Client: The target is human calpain-13 (UniProt Q6MZZ7): TFKDETFPAADSSIGQKLLQEKRLSNVIWKRPQDLPGGPPHFILDDISRFDIQQGGAADCWFLAALGSLTQNPQYRQKILMVQSFSHQYAGIFRFRFWQCGQWVEVVIDDRLPVQGDKCLFVRPRHQNQEFWPCLLEKAYAKLLGSYSDLHYGFLEDALVDLTGGVITNIHLHSSPVDLVKAVKTATKAGSLITCATPSGPTDTAQAMENGLVSLHAYTVTGAEQIQYRRGWEEIISLWNPWGWGEAEWRGRWSDGSQEWEETCDPRKSQLHKKREDGEFWMSCQDFQQKFIAMFICSEI

The starting nanobody is: QVQLVESGGGLVQPGGSLRLSCAASGFTSYKFRTYTLGWFRQAPGQGLEAVAAITHSGGRWLYADSVKGRFTISRDNSKNTLYLQMNSLRAEDTAVYYCAAHSGYGTFYTDFYDYWGQGTLVTVSS

Predicted starting complex, target first:
């Protein structure tokens, strides 16, 4: 099987910042077939943002962009290509990123850094069988230099590196914006949409009492006007790339909130799916108050 | 309240070098190391242009195409100071240079920077 000498299964590919900050020692690199959970797949079922679960790197800025990308079939095909652990498998995988005005192919081997039987960074889906997100994260780490180079990047970089597109930035505190119209228009156009919370009291992302995470990037997954009492409210849905079971918004329109019980909107069951998968709704008013930035990345 | 003070500007010949500093103070709630920082410039009669930005950790940075390879942004979180090393200076680099701070994720867009210094003039001429 292939062994990549330019991004080897060694501490240099992780980088000193993460090794020191996380006090990592004795990191082992394993191919997916050497992990428990049965035969590995590159893609199992359909491609979904829910296949992504952030691990030990502070790369929500990249993973939030990736979460949005999963909804765009052309970008999915461009980035992921047709690859498998069975057909012509040699332990080699390839991905494409937009760099300096052109698509660049990044080739990796499939050795992933682990402690015990758990991936240190992006983790395969709960069944330990689906590996496209882990391998894509490794490829991006190789592109940037190391896994340490994923630590707290620039939101616009991830969006451009995945699309070659043009950024529209929205400062959520500066001026009013019709969020439902903006999100629906961008979604219809196949644009990627991410957003971010401001810094908290420390220099790392932290779950806050309201359930949001400070200094953290989210995927914007939808926006709607919804019937509520004798009028309408605007709500926005977000996905946290921390994924399964982590902090979720606890305010208005959160999972299990009184607003969902009181609404008579006929789309209630379609919009409100009670899953601990990192996706949640909040009012657009709360969104504009609690978030600082939204980026829309569109094709030229 | 947060204050940013630039220094190190002046007159320099084409091909010369300057190092700008930005001293930051007044952080009562959040420390300097929680802010993304940037250098911006404004030539006479021109709009504000992003020059370079650096993440709160100092681990990633961006440069405008016009300064890549010539300018280096850095920060020293123990001294609450942002730096811009400017080498191979050209006449078109003449501008007032501003440092700025953003409480959030890294960005090159000026609209997100809430705290600004008063600027320091750099003049590149023979």
């Amino acid at each position: 099987t292939f062994k990549d000498e330019t991004f080897p299964a060694a501490d240099s590919s992780i980088g000193q910042k993460l090794l020191q900050e996380k006090r990592l020692s004795n990191v082992i690199w394993k191919r997916p077939q050497d992990l428990p959970g049965g035969p590995p797949h590159f893609i199992l079922d359909d491609i979904s943002r829910f296949d992504i679960q952030q691990g030990g790197a502070a790369d929500c800025w990249f993973l939030a962009a990736l979460g949005s990308l999963t909804q765009n079939p052309q970008y999915r095909q461009k980035i992921l290509m047709v690859q498998s652990f069975s057909h012509q498998y040699a332990g080699i995988f390839r991905f494409r990123f937009w760099q300096c005005g052109q698509w660049v192919e990044v080739v990796i081997d499939d050795r992933l850094p682990v402690q015990g039987d758990k991936c240190l960074f992006v983790r395969p889906r709960h069944q330990n069988q689906e590996f496209w997100p882990c391998l894509l994260e490794k490829a991006y780490a190789k592109l940037l230099g190391s896994y340490s180079d994923l630590h707290y990047g620039f939101l616009e970089d991830a969006l451009v590196d995945l699309t070659g597109g043009v950024i529209t930035n929205i400062h959520l505190h500066s001026s009013p914006v019709d969020l439902v119209k903006a999100v629906k228009t961008a979604t219809k156009a196949g644009s990627l949409i991410t957003c971010a919370t401001p810094s908290g009291p420390t220099d790392t992302a932290q779950a806050m009492e309201n359930g949001l995470v400070s200094l953290h990037a989210y995927t914007v997954t939808g926006a709607e006007q919804i019937q509520y009492r004798r009028g309408w409210e605007e709500i926005i849905s977000l996905w946290n790339p921390w994924g399964w079971g982590e902090a979720e918004w606890r305010g208005r329109w959160s999972d299990g909130s009184q607003e969902w019980e009181e609404t008579c909107d006929p789309r209630k069951s379609q919009l409100h799916k009670k899953r601990e998968d990192g996706e949640f709704w909040m009012s657009c008013q709360d969104f504009q108050q609690k978030f600082i930035a939204m980026f829309i990345c569109s094709e030229i | 309240q947060v204050q940013l003070v630039e220094s190190g500007g002046g007159l320099v010949q084409p091909g010369g070098s300057l190092r700008l500093s930005c001293a930051a103070s007044g952080f009562t709630s959040y420390k300097f190391r929680t802010y993304t920082l940037g250098w911006f410039r404004q030539a006479p009669g021109q709009g504000l242009e992003a020059v370079a930005a650096i993440t709160h950790s100092g681990g990633r940075w961006l440069y405008a195409d016009s300064v890549k390879g010539r300018f280096t942004i850095s920060r020293d979180n123990s001294k609450n100071t942002l730096y811009l090393q400017m080498n191979s200076l050209r006449a078109e680099d003449t501008a007032v240079y501003y440092c700025a701070a953003h409480s959030g994720y890294g960005t090159f867009y000026t609209d997100f920077y809430d705290y600004w210094g008063q600027g320091t003039l750099v003049t590149v001429s023979s």

Consultant: All the structures and binding outcomes here are computational estimates, and none has been measured.

Client: Numbering each chain sequentially, the first design is p.Trp61Leu in the binder's CDR2, where the tryptophan only grazes target Phe154. What happens?

Consultant: Predicted affinity is essentially unchanged, so the starting nanobody remains the baseline. Leucine also just brushes Phe154. Elsewhere, binder Gly106 gains a backbone hydrogen bond with target Leu155, while binder Arg33 loses its salt bridge to target Asp203. The large ring seems dispensable.

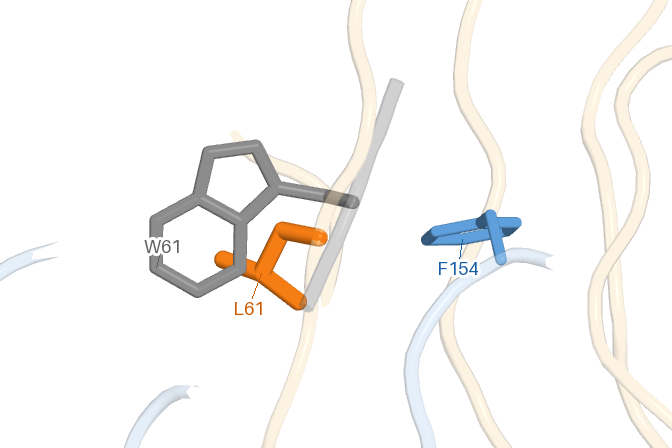
The p.Trp61Leu replacement beside target Phe154, with the old side chain gray, the new one orange and target residues blue. Here and below, any dashes link polar atoms that lie close in one sampled model; the text follows the consensus of the predictions, so the two can differ.

Client: What about p.Trp61Asp, at that same lightly touching position?

Consultant: Predicted affinity decreases, and the baseline stands. This design cannot be placed reliably on the target, so no contacts are available to explain the loss.

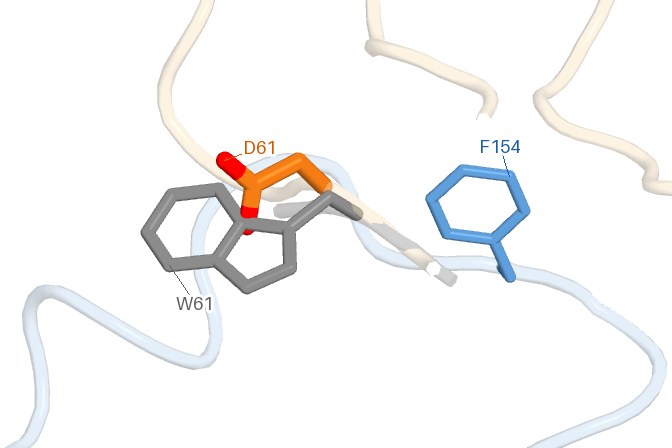
The p.Trp61Asp replacement with target Phe154.

Client: In CDR1, binder Tyr30 rests against target Gly200 and Pro201. How does p.Tyr30Thr fare?

Consultant: It leaves predicted affinity about level, and tyrosine stays. Threonine makes no lasting contact, and binder Arg60 loses its salt bridge to target Asp157, while the backbone of binder Asp111 gains a hydrogen bond to target His171. Either the tyrosine contributes little or these shifts offset one another.

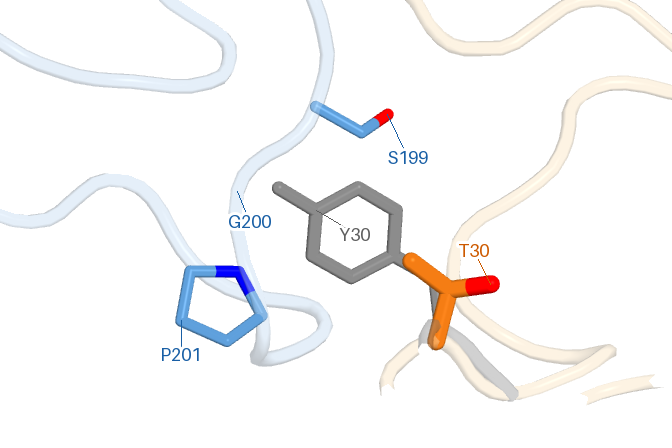
The p.Tyr30Thr replacement with target Ser199, Gly200 and Pro201.

Client: Back at binder Trp61, on the fringe of target Phe154, what does p.Trp61Thr do?

Consultant: Predicted affinity increases, making this the baseline. Threonine itself still hardly reaches Phe154, but binder Tyr105 gains a hydrogen bond to the backbone of target Ala58, and binder Gly106 gains one with target Leu155. The latter also appears with leucine, so it is insufficient as an explanation. Threonine suits β-strands and may help indirectly, by adjusting how the loops sit.

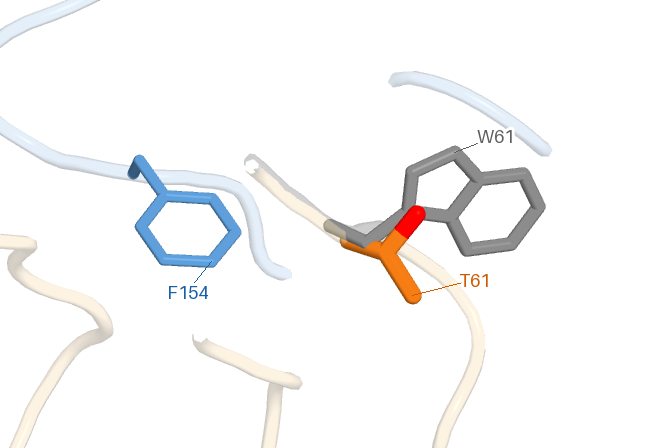
The p.Trp61Thr replacement with target Phe154.

Client: Binder Asp114 in CDR3 hydrogen-bonds to target His171. What follows from p.Asp114Asn?

Consultant: A decrease in predicted affinity, so aspartate is retained. Despite its similar shape, asparagine holds no steady contact, and binder Tyr105 also loses its bond to target Ala58. Losing the link to His171 is a plausible cause.

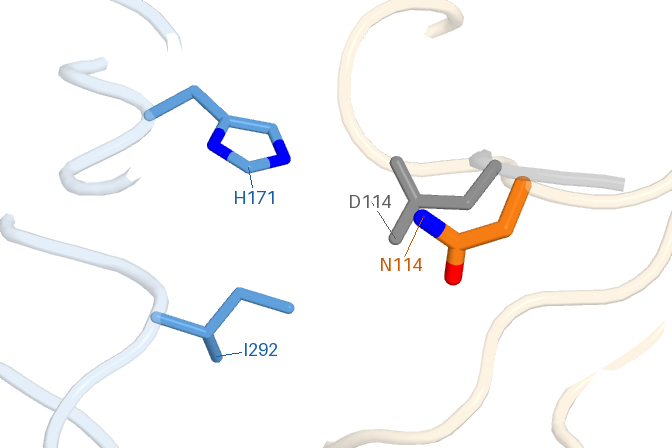
The p.Asp114Asn replacement with target His171 and Ile292.

Client: And p.Gly106Met, where the binder's glycine pairs backbone to backbone with target Leu155?

Consultant: Predicted affinity decreases sharply, and the design is set aside. No dependable binding arrangement emerges. One inference is that such a close backbone approach needs glycine's small size or flexibility.

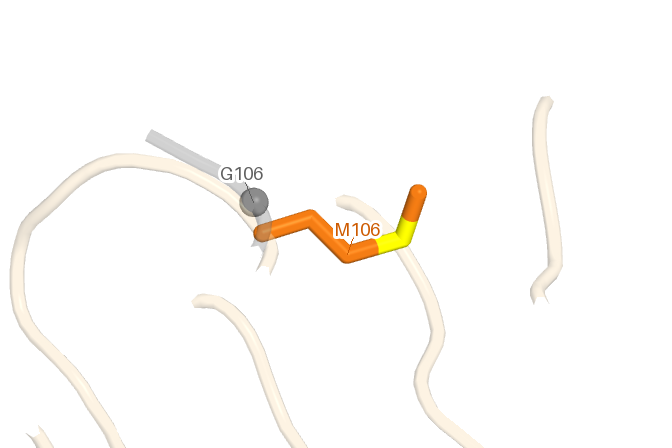
The p.Gly106Met replacement, with the old binder overlaid on the new pose and no target residue near enough to draw.

Client: The next design combines p.Ser103Pro and p.Phe108Tyr. Both old residues hydrogen-bond through their backbones, Ser103 to target Ser199 and Phe108 to target Glu156. What is the result?

Consultant: Together they increase predicted affinity, and both enter the baseline. Pro103 keeps the backbone pairing, adds another hydrogen bond to Ser199 and leans on target Ile292. Tyr108 keeps the bond to Glu156 and lies against both that residue and target Phe154. Proline may hold CDR3 in a suitable shape while tyrosine extends the packing, but their contributions cannot be separated.

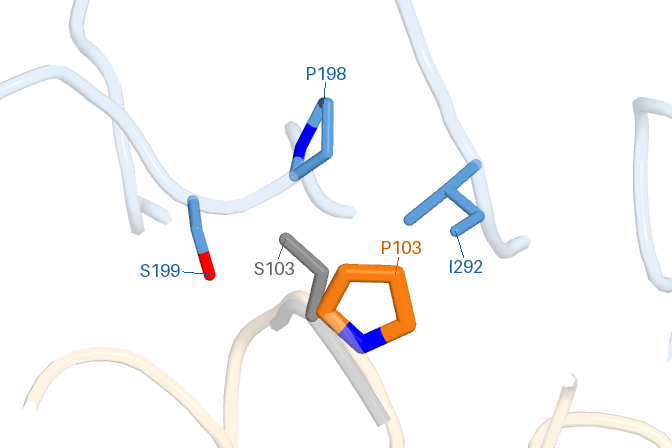
The p.Ser103Pro replacement with target Pro198, Ser199 and Ile292.

Client: Neither binder Lys31 nor Gly59 touches the target consistently. What about p.Lys31Ala with p.Gly59Asp?

Consultant: For this pair predicted affinity decreases, and neither is kept. Asp59 forms a salt bridge with target Lys17, but binder Thr55 and Arg60 lose their packing against target Gly153 and Phe154, respectively, and binder Pro103 loses a bond to target Ser199. A peripheral salt bridge may not repay those disturbances, though either replacement could be responsible.

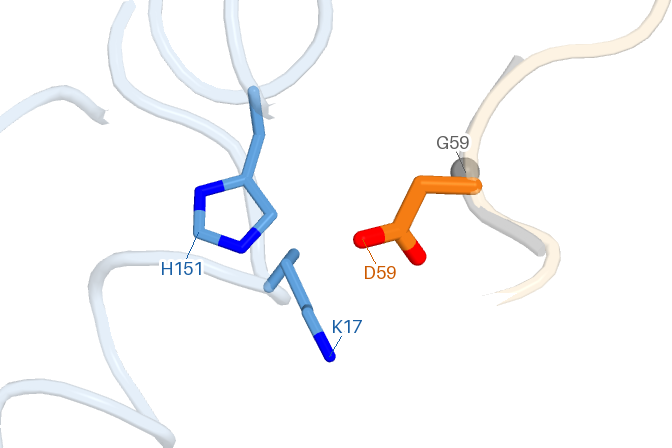
The p.Gly59Asp replacement with target Lys17 and His151.

Client: Another design pairs p.Lys31Pro with p.Phe112Met. The lysine has no steady partner, while the phenylalanine covers target Asn169, Ile170, His171, Ala293 and Phe295. How does it compare?

Consultant: Predicted affinity increases, and both are carried forward. Pro31 meets target Pro201, and binder Thr34 regains contact with target Thr202. Met112 covers the same strand surface apart from Phe295. Proline may steady CDR1, and flexible methionine may fit the strands comfortably, but neither can take the credit alone.

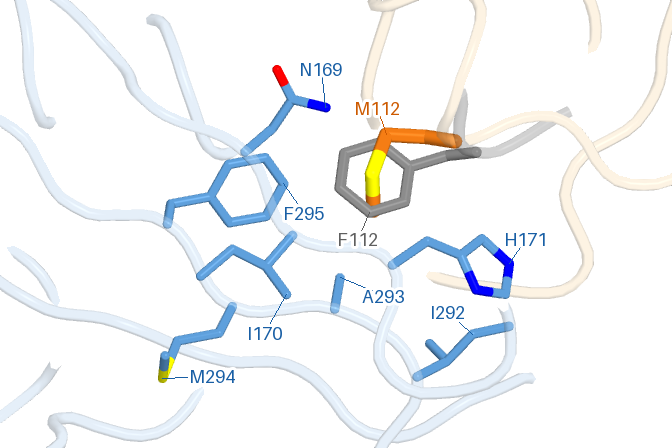
The p.Phe112Met replacement with target Asn169 to His171 and Ile292 to Phe295.

Client: Binder Asp111 hydrogen-bonds to target Asn169. Does p.Asp111Thr change anything?

Consultant: Predicted affinity holds about steady, so the baseline keeps aspartate. Threonine bonds to the same asparagine, which suggests that a neutral hydroxyl serves as well as a negative charge here.

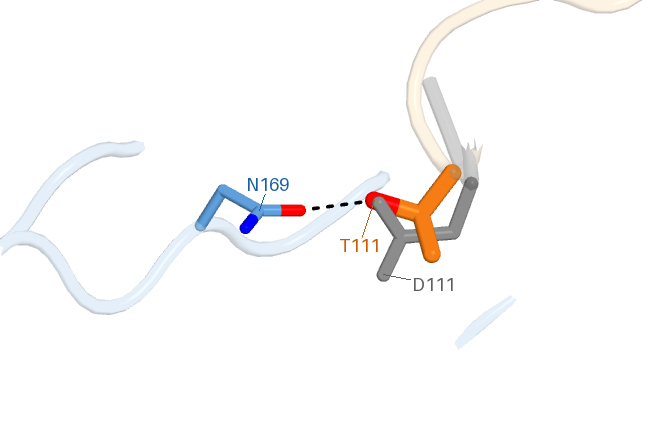
The p.Asp111Thr replacement with target Asn169.

Client: In CDR2, binder Leu62 sits against target Phe154. What comes of p.Leu62Tyr?

Consultant: An increase in predicted affinity, and this design becomes the baseline. Tyrosine has the same partner, while binder Met112 now reaches target Phe295. An aromatic ring probably offers Phe154 a broader packing surface, although the distant adjustment may also contribute.

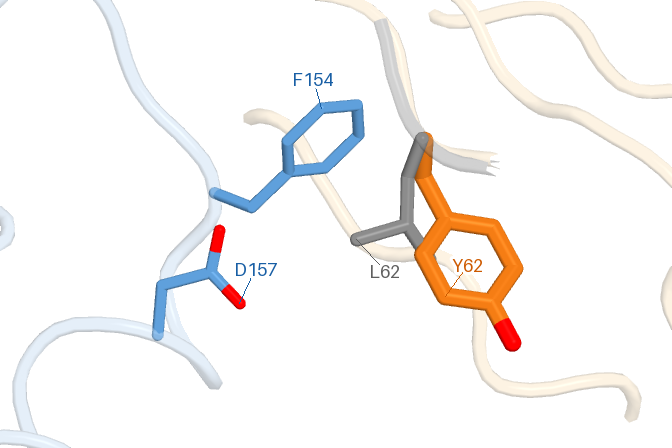
The p.Leu62Tyr replacement with target Phe154 and Asp157.

Client: How about p.Arg33His, where the binder's arginine lies against target Asp203?

Consultant: There is no appreciable shift in predicted affinity, and arginine stays. Histidine also touches Asp203, though binder Thr34 no longer does. Arginine has no salt bridge there in this baseline, which may be why its charge is expendable.

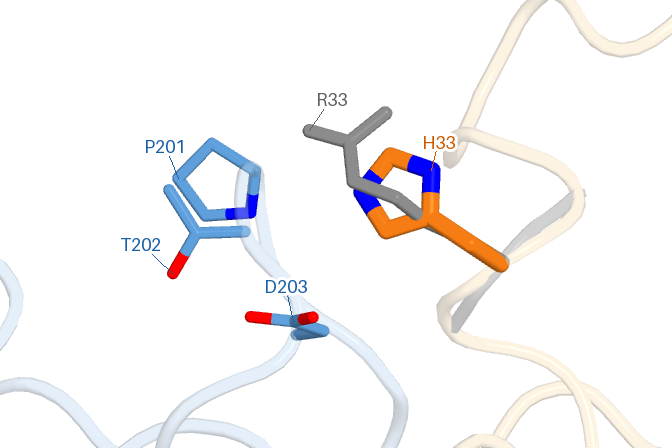
The p.Arg33His replacement with target Pro201, Thr202 and Asp203.

Client: Binder Asp114 now both presses against target His171 and hydrogen-bonds to it. What happens with p.Asp114Ser?

Consultant: Predicted affinity is much the same, so the baseline is unchanged. Serine gives up the packing but preserves the hydrogen bond, and binder Asp111 picks up one to target Asn169. Since asparagine loses the His171 bond and fares worse, albeit on an earlier baseline, that bond appears to matter more than charge.

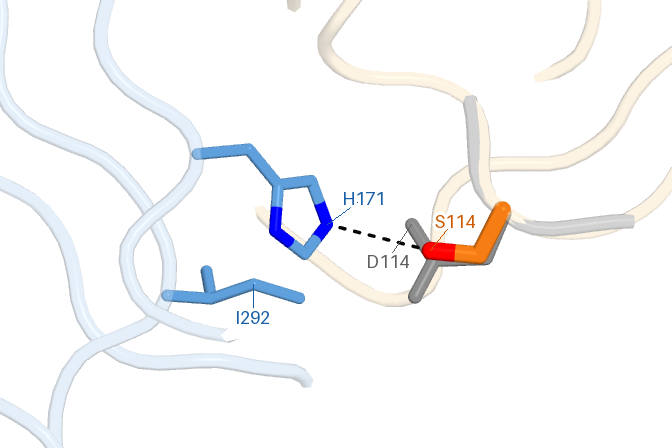
The p.Asp114Ser replacement with target His171 and Ile292.

Client: Consider p.Gly106Phe with p.Tyr108Lys. The glycine bonds to the backbone of target Leu155, and the tyrosine contacts target Phe154, Glu156 and Asp157, hydrogen-bonding to both acidic residues. How does this pair do?

Consultant: Predicted affinity decreases steeply, and neither is adopted. Phe106 touches target Tyr152, Gly153, Phe154 and Leu215, but the Leu155 bond disappears. Lys108 loses Phe154 and forms a salt bridge with Asp157, while binder Arg60 loses its own bridge to that residue. Bulk at position 106 is a likely problem, given the methionine result, but lysine may share the blame.

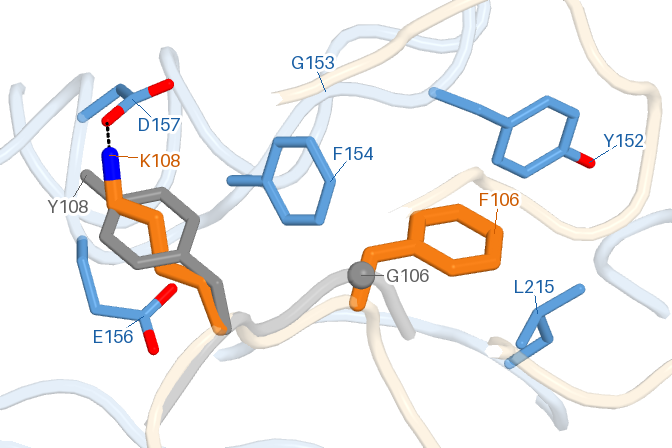
The p.Gly106Phe and p.Tyr108Lys replacements with target Tyr152, Gly153, Phe154, Glu156, Asp157 and Leu215.

Client: Which design ranks highest overall?

Consultant: The one carrying p.Lys31Pro, p.Trp61Thr, p.Leu62Tyr, p.Ser103Pro, p.Phe108Tyr and p.Phe112Met. Its predicted affinity is far above that of the starting nanobody, and its interface is modelled with confidence.

Its sequence is: QVQLVESGGGLVQPGGSLRLSCAASGFTSYPFRTYTLGWFRQAPGQGLEAVAAITHSGGRTYYADSVKGRFTISRDNSKNTLYLQMNSLRAEDTAVYYCAAHPGYGTYYTDMYDYWGQGTLVTVSS

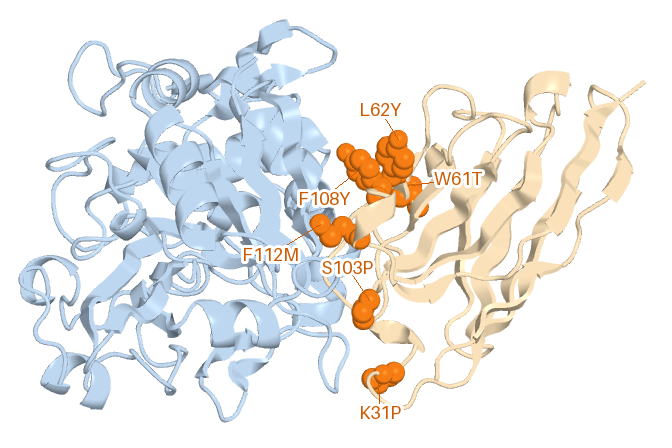
The whole final complex, with the target pale blue, the binder pale orange and side chains that differ from the start as orange spheres.

Client: So what does this target want from a binder?

Consultant: The predictions favor a CDR3 whose backbone lies close to the target, with Pro103 and Gly104 bonding to target Ser199, Gly106 to target Leu155, and Tyr108 and Tyr109 to target Glu156. Binder Tyr105 nestles among target Cys60, Trp61, Tyr152 and His216, although no design tests an alternative there.

Around target Phe154, they favor aromatic side chains at binder position 62 and, less certainly, 108, with binder Arg60 bridging to target Asp157. The target's strands appear to suit a hydrophobic residue at binder position 112 and a hydrogen-bonding partner for His171, aspartate or serine, at 114. Threonine is preferred at binder position 61, and prolines at 31 and 103 each belong to a favorable pair. Positions 30, 33 and 111 tolerate the alternatives tried.

The predictions argue against bulk at binder position 106, aspartate at 61, asparagine at 114, and new salt bridges that come at the expense of existing packing and backbone hydrogen bonds.